Biochemist: The target is a beta/gamma crystallin 'Greek key' domain-containing protein from Euteleosteomorpha.

Target sequence: MEKIVFYEDRNFQGRSYDCKGDSADLHDFFARCNSCRVEGGWWVLYERPNYMGYQYIIGPGEYADYQHWMGFNDCIRSCRVIKKTTGPYKLRLFERPNFDGQSLEVSENLPSVQERFHSREIHSCKVQEGSWVFFEHPNFRGRQYLLERGEYHRYTEWGALHATVGSIRRIIATGER

Starting binder: MPKLSDFESVGEYVYFVVFDVADELGPDATDAELRAGIRARLGDELYDSLSDKEREVIDNALAQLKQ

Structure prediction before any mutation:
């Protein structure tokens, strides 16, 4: 079912570890991650233990080096299985903290938040349906932040250091085209 | 626009700047144009003070833009 195989070296070489669920500290099993295979499910990989640091959201496929998951380095220390990867999809963005100011309801991918929301900043949001990824820059680039169903009163609640969101993508188990 | 003080490290700020400059310059920008834009955005003082590790962030981020 849900399964990811971590490899210490590029191109699926070296020490490996089969992971089938959430892990708060992967360093029990390997020291570095330079490639991986996602055999099932969608996953968030974290740079630090206990689901902290950079986040990398990946689905089924082969990732021959850390650039393939848009990674910053070879540090992967925790991971989680993403719980909801099917529709429906419903998200509401707010310009100010605590759900204040103008808002926009989103049900599809946004390659450019600024073109639809008329701002590069999102200060709070409500994820009503589905799982979503916020990206710092347009066209799904930059730091990634997983958002699951719930309320986010400030951008720090999705792990961001600033309010800039350039693009937004749905997590859809059947892949994206 | 985020400022250097909004980031936990210079490396994180530089990473953001690379993508922001690429977005500003558009898909036809050359590597030389991107690097010049990054230098202009960071300013000469900060750019000249970047560590080898921080300069590697520029290279890694530019590589991500290609694939």
């Amino acid at each position: 079912m849900e399964k990811i195989v971590f490899y210490e070296d590029r191109n699926f070489q070296g020490r490996s570890y089969d992971c089938k669920g959430d892990s708060a500290d992967l360093h029990d099993f390997f020291a570095r991650c330079n490639s991986c295979r996602v055999e099932g499910g969608w996953w968030v990989l974290y740079e630090r233990p206990n689901y902290m640091g950079y986040q990398y959201i990946i689905g089924p496929g082969e990732y021959a080096d850390y650039q393939h998951w848009m990674g910053f380095n070879d540090c992967i220390r925790s991971c989680r299985v993403i719980k909801k990867t099917t529709g429906p999809y419903k998200l509401r963005l707010f310009e100010r903290p605590n759900f204040d100011g103008q808002s926009l309801e989103v049900s599809e991918n946004l390659p450019s938040v600024q073109e639809r929301f008329h701002s590069r900043e999102i200060h709070s949001c409500k994820v009503q349906e589905g799982s979503w990824v916020f990206f710092e820059h347009p066209n799904f680039r930059g730091r990634q932040y997983l958002l699951e169903r719930g309320e986010y009163h400030r951008y720090t609640e999705w792990g961001a250091l600033h309010a800039t969101v350039g693009s937004i993508r749905r997590i859809i188990a059947t892949g994206e085209r | 626009m985020p400022k250097l003080s909004d980031f936990e490290s210079v490396g994180e700020y530089v990473y953001f700047v690379v993508f922001d400059v690429a977005d500003e310059l558009g898909p036809d920008a050359t590597d030389a144009e991107l690097r010049a834009g990054i230098r202009a955005r960071l300013g000469d003082e900060l750019y000249d003070s970047l560590s080898d590790k921080e300069r590697e962030v520029i290279d890694n981020a530019l590589a991500q833009l290609k694939q």

Structural biologist: Every structure and outcome here is a model's prediction, plausible but untested by experiment.

Biochemist: What does E8Y do in the first round?

Structural biologist: It is predicted to diminish binding. The binder's Glu8 lies in a loop, but neither the starting design nor the tyrosine variant docks reliably, so contacts cannot explain the result.

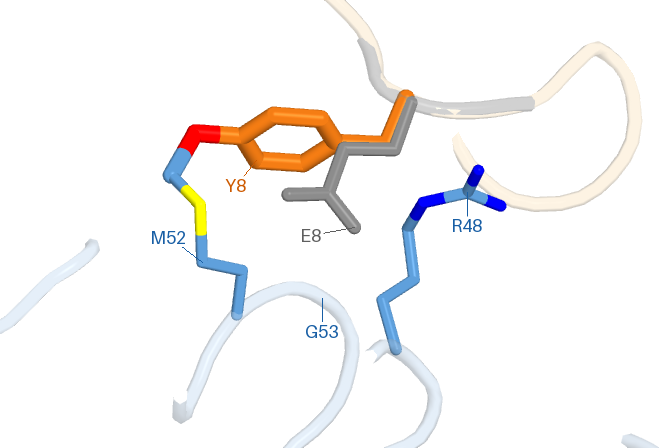
E8Y near target Arg48, Met52 and Gly53, with the old binder laid onto the new pose, the old side chain gray, the new orange and target residues blue. In every panel, a dashed line is a polar contact in that particular model; the discussion ignores those that don't recur across predictions.

Biochemist: And a flexible, nonpolar side chain there, E8M?

Structural biologist: That scores below the starting design too, and its placement remains uncertain.

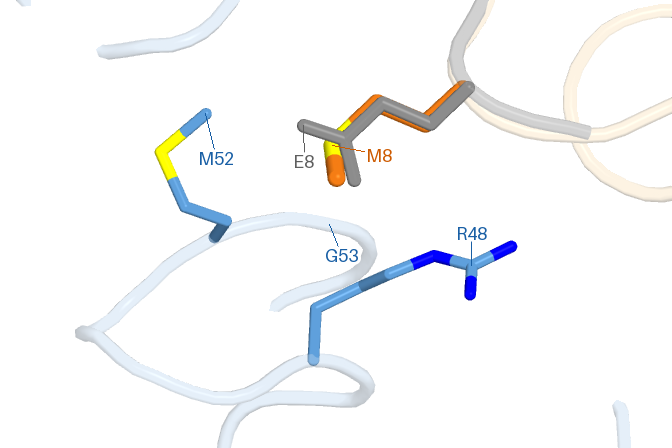
E8M near target Arg48, Met52 and Gly53, with the old binder laid onto the new pose.

Biochemist: What about P2L, in the binder's opening loop?

Structural biologist: Predicted affinity decreases. Leucine allows the backbone more freedom than proline, but there is no trustworthy complex in which to judge that.

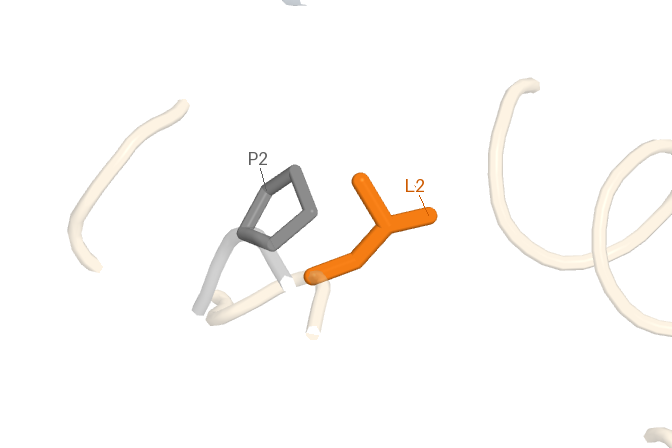
P2L, with the old binder laid onto the new pose and no target residue close enough to draw.

Biochemist: Does a charge at that position, P2D, differ?

Structural biologist: It also comes out behind in the prediction, with docking still unresolved. Proline stays.

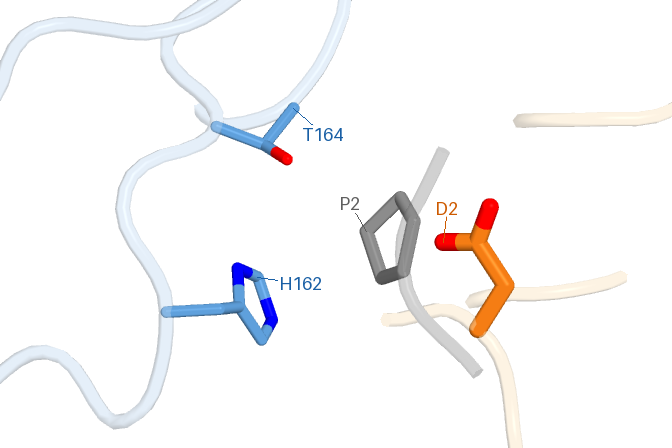
P2D with target His162 and Thr164.

Biochemist: How does F16M fare, in the binder's first helix?

Structural biologist: Computed binding goes down. An aromatic ring gives way to a flexible chain, though without a dependable pose I can't say which contacts change.

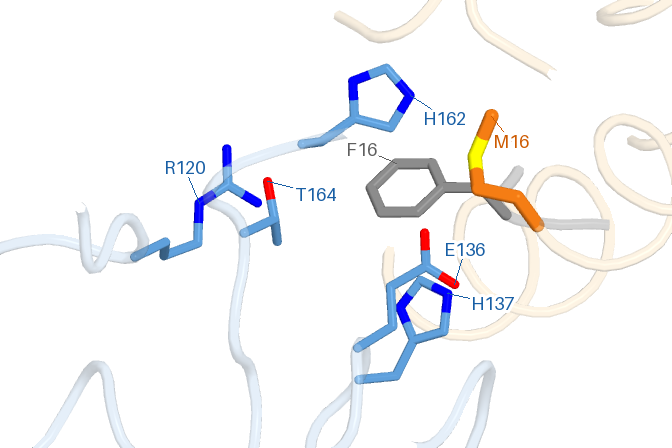
F16M with target Glu136, His137, His162 and Thr164.

Biochemist: What happens with Q67L, at the binder's C-terminus?

Structural biologist: Predicted affinity increases greatly, and a credible pose emerges. The binder's Leu67 rests against Gln67 and His68 in a target helix. A nonpolar side chain is easier to take out of water than an amide, which may help it settle there. This becomes the baseline, the design that further substitutions build on.

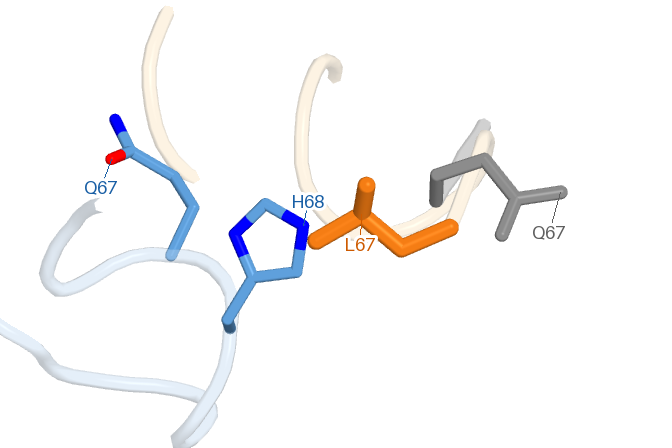
Q67L in the binder, with the target's Gln67 and His68.

Biochemist: What about N60D, in the binder's fourth helix?

Structural biologist: It scores far below the baseline. The binder's Asn60 hydrogen-bonds to target Tyr66 and Gln67, whereas with aspartate the pose becomes unreliable. Aspartate is similar in shape but charged, and its side chain cannot donate a hydrogen bond, so the site probably needs the neutral amide.

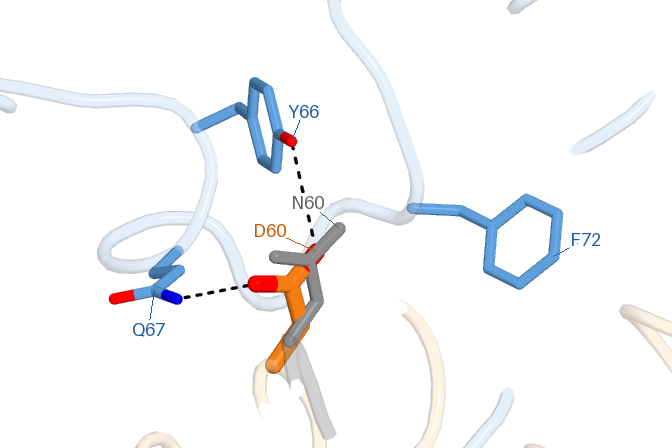
N60D with target Tyr66, Gln67 and Phe72.

Biochemist: And the opposite exchange in the first helix, D20N?

Structural biologist: Computed binding goes down. The binder's Asp20 forms a salt bridge with target Arg120, while asparagine only grazes target His137. Losing the charge pair is the likely cost.

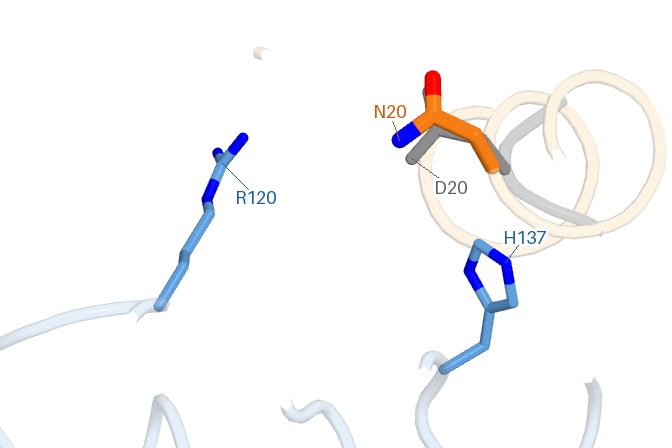
D20N with target Arg120 and His137.

Biochemist: What do E12R and A63D do together?

Structural biologist: They are predicted to diminish binding sharply, and the binder no longer docks convincingly. In the baseline, its Glu12 lies against target Tyr54 and Phe72 and pairs with Arg143, while its Ala63 just brushes target Gln67. An arginine facing Arg143 could be repelled, but this round cannot separate the two substitutions.

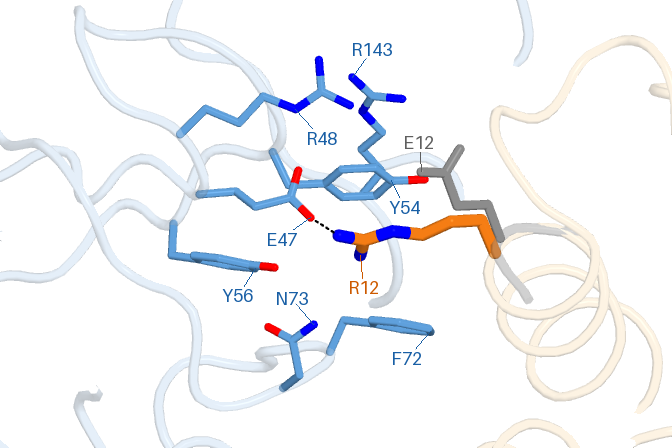
E12R with target residues including Glu47, Tyr54, Phe72 and Arg143.

Biochemist: How about D6A, in the opening loop?

Structural biologist: It comes out far behind in the prediction. Aspartate and alanine both make only glancing contact with target Leu161, so the contacts don't account for the drop.

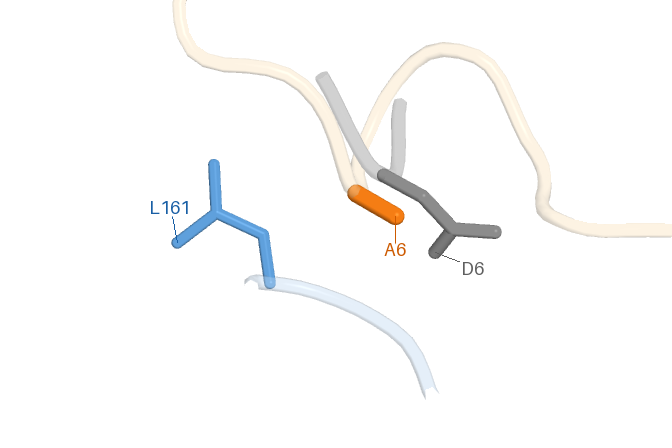
D6A with target Leu161.

Biochemist: What comes of combining D23L and Q64H?

Structural biologist: Predicted affinity decreases steeply, and the pose becomes uncertain. The binder's Asp23, in the first helix, normally leans on target Pro138. Its Gln64, in the fourth, packs against target Gln67 and Met70, hydrogen-bonds to the Gly71 backbone, and bonds to Arg141 through its own backbone. Histidine may not reproduce that network, though either substitution could be responsible.

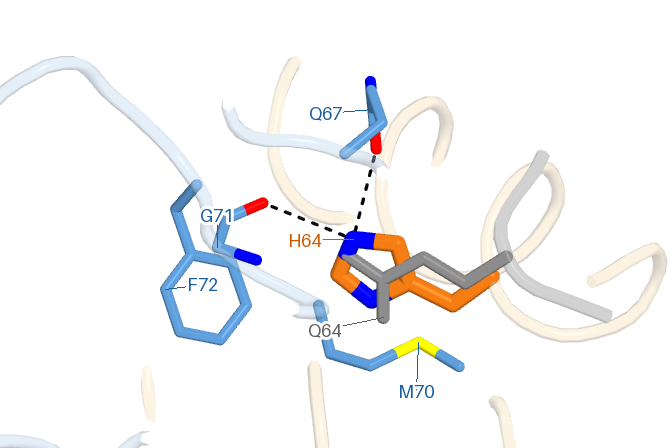
Q64H with target Gln67, Met70, Gly71 and Phe72.

Biochemist: And D23R on its own?

Structural biologist: It scores far below the baseline, again without a reliable pose. The binder's Asp23 contacts only target Pro138, but Arg120 is nearby. A small acid may suit that neighborhood better than a long, positive side chain.

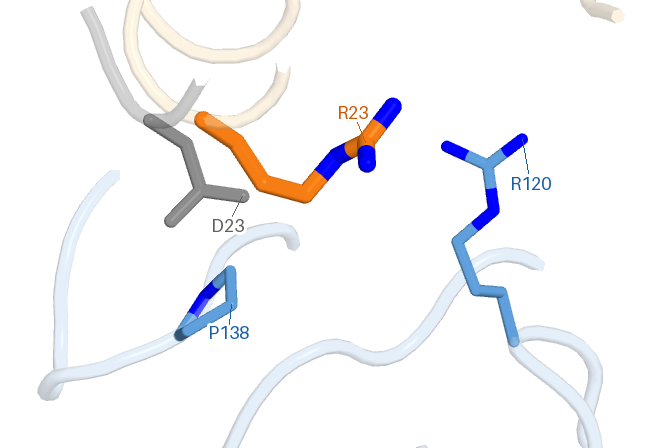
D23R with target Arg120 and Pro138.

Biochemist: What does a larger ring do, with F16W?

Structural biologist: Computed binding goes down a long way. The binder's Phe16 nestles among target Glu136, His137, His162 and Thr164, with its backbone hydrogen-bonded to His137. Tryptophan still makes a hydrogen bond to His137 and keeps most of those neighbors, but loses Thr164. Since methionine also falls behind in the starting design, I infer a preference for phenylalanine's particular size and shape.

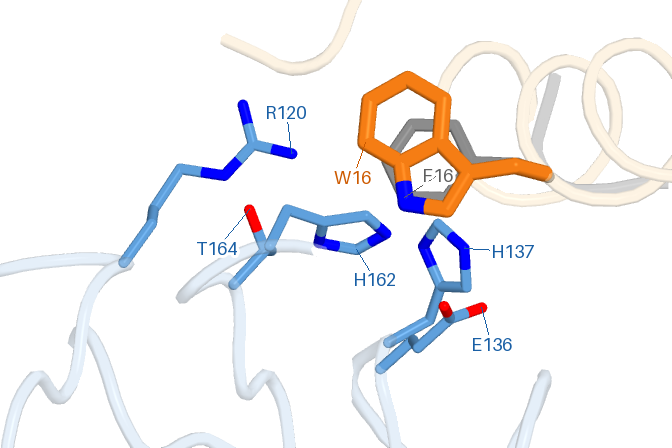
F16W with target Glu136, His137, His162 and Thr164.

Biochemist: And tryptophan in the loop, D6W?

Structural biologist: That is predicted to diminish binding greatly, leaving the docking in doubt. The binder's Asp6 hardly reaches target Leu161, yet both small and bulky replacements fare poorly. Perhaps its charge or its effect on the loop's shape matters.

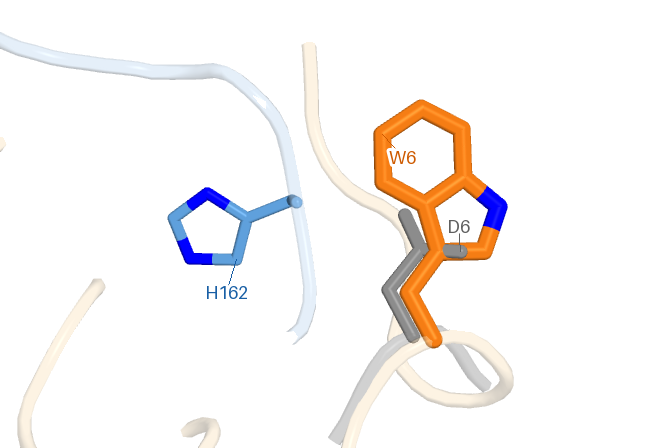
D6W with target His162.

Biochemist: What about A63Y, in the fourth helix?

Structural biologist: It is predicted to boost binding. Where alanine only skims target Gln67, the binder's Tyr63 packs against it, and the binder's Asn60 now does too. The broad ring probably gives this helix a fuller seat on the target. Tyr63 joins Leu67 in the baseline.

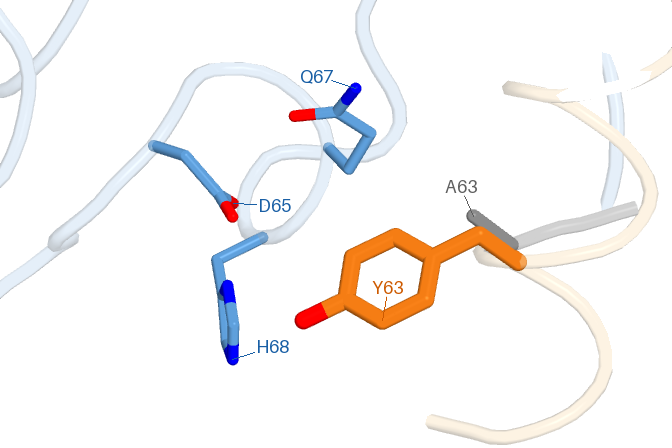
A63Y with target Asp65, Gln67 and His68.

Biochemist: How do E8Q and Y15F fare as a pair?

Structural biologist: They come out ahead in the prediction, and both enter the baseline. The binder's Gln8 keeps glutamate's contact with target Leu161 but gives up a salt bridge to Arg48. In the first helix, Phe15 stays against target Tyr54 and Phe72, losing tyrosine's contact with Gly142 and its hydrogen bond to the Met70 backbone.

Meanwhile, the binder's Asn60 gains a hydrogen bond to the backbone of target Phe72, and its Tyr63 gains one to target Asp65. A small repositioning may repay the lost bonds, but neither substitution can be credited alone.

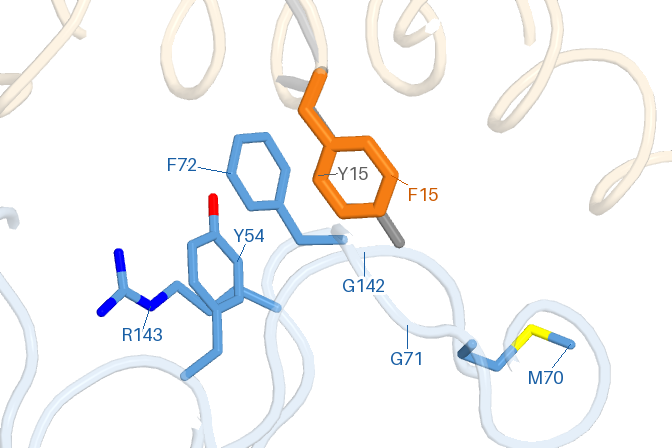
Y15F with target residues including Tyr54, Met70, Phe72 and Gly142.

Biochemist: What happens with a polar ring there, F15H?

Structural biologist: Predicted affinity decreases. The binder's His15 retains the packing against target Tyr54 and Phe72, touches Gly142 and hydrogen-bonds to Tyr54. However, the bonds from binder Asn60 to the target's Phe72 backbone and from binder Tyr63 to target Asp65 disappear. They are also absent with tyrosine at position 15, so a wholly nonpolar ring may let the fourth helix sit better.

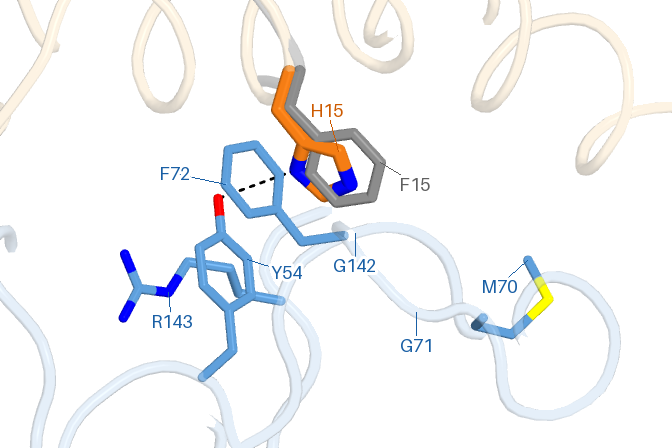
F15H with target residues including Tyr54, Phe72 and Gly142.

Biochemist: And returning to alanine with Y63A?

Structural biologist: It scores below the baseline. Alanine cannot make tyrosine's hydrogen bond to target Asp65 and only grazes target Gln67, while the binder's Asn60 also loses its packing there. This reversal supports a contribution from Tyr63 itself, which stays.

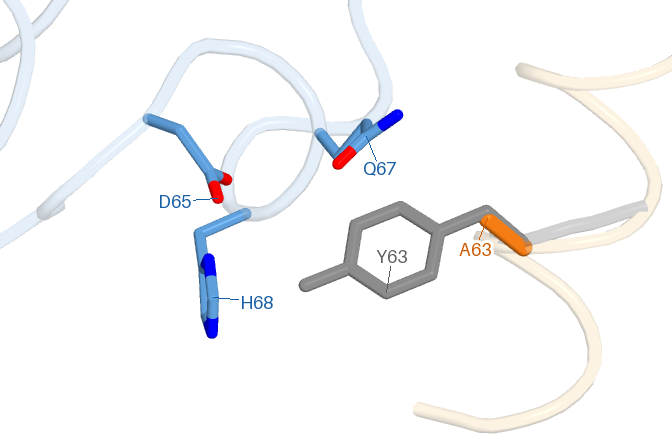
Y63A with target Asp65, Gln67 and His68.

Biochemist: Which design is best overall?

Structural biologist: The one carrying E8Q, Y15F, A63Y and Q67L. It scores far above the starting design, and its interface is predicted with confidence.

Final binder: MPKLSDFQSVGEYVFFVVFDVADELGPDATDAELRAGIRARLGDELYDSLSDKEREVIDNALYQLKL

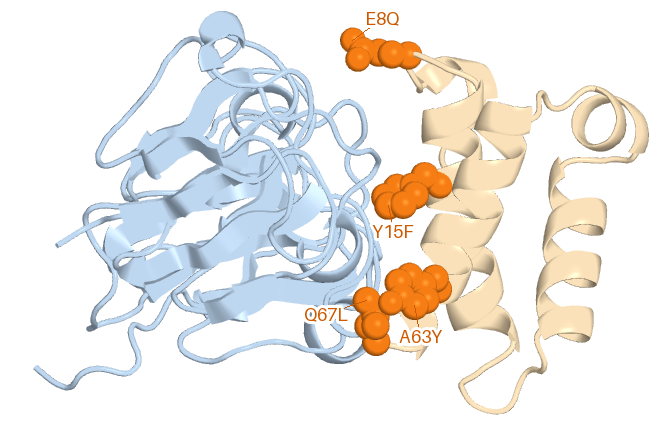
The whole final complex, with the target pale blue, the binder pale orange and side chains that differ from the start as orange spheres.

Biochemist: So what does this target want from a binder?

Structural biologist: The predictions favor an interface carried by two binder helices. The first offers phenylalanines: Phe15 against target Tyr54 and Phe72, Phe16 beside target His137 and His162, and Phe19, never varied here, against target His137, Arg141 and Gly142. Acids accompany them, with Glu12 pairing with target Arg143, Asp20 with target Arg120, and Asp23 resting on target Pro138.

The fourth helix and tail gather around the target's Gln67. The favored side chains are a neutral amide at binder position 60, a tyrosine at 63 that reaches target Asp65, and a nonpolar leucine at 67. The binder's Gln64 adds hydrogen bonds, although it and Glu12 are changed only in paired substitutions.

The predictions argue against a charge on the binder's Asn60, neutralizing Asp20, a positive residue at 23, histidine at 15, resizing Phe16 or trimming Tyr63. They also favor keeping Pro2 and Asp6 in the binder's opening loop, even though the contacts leave those preferences unexplained.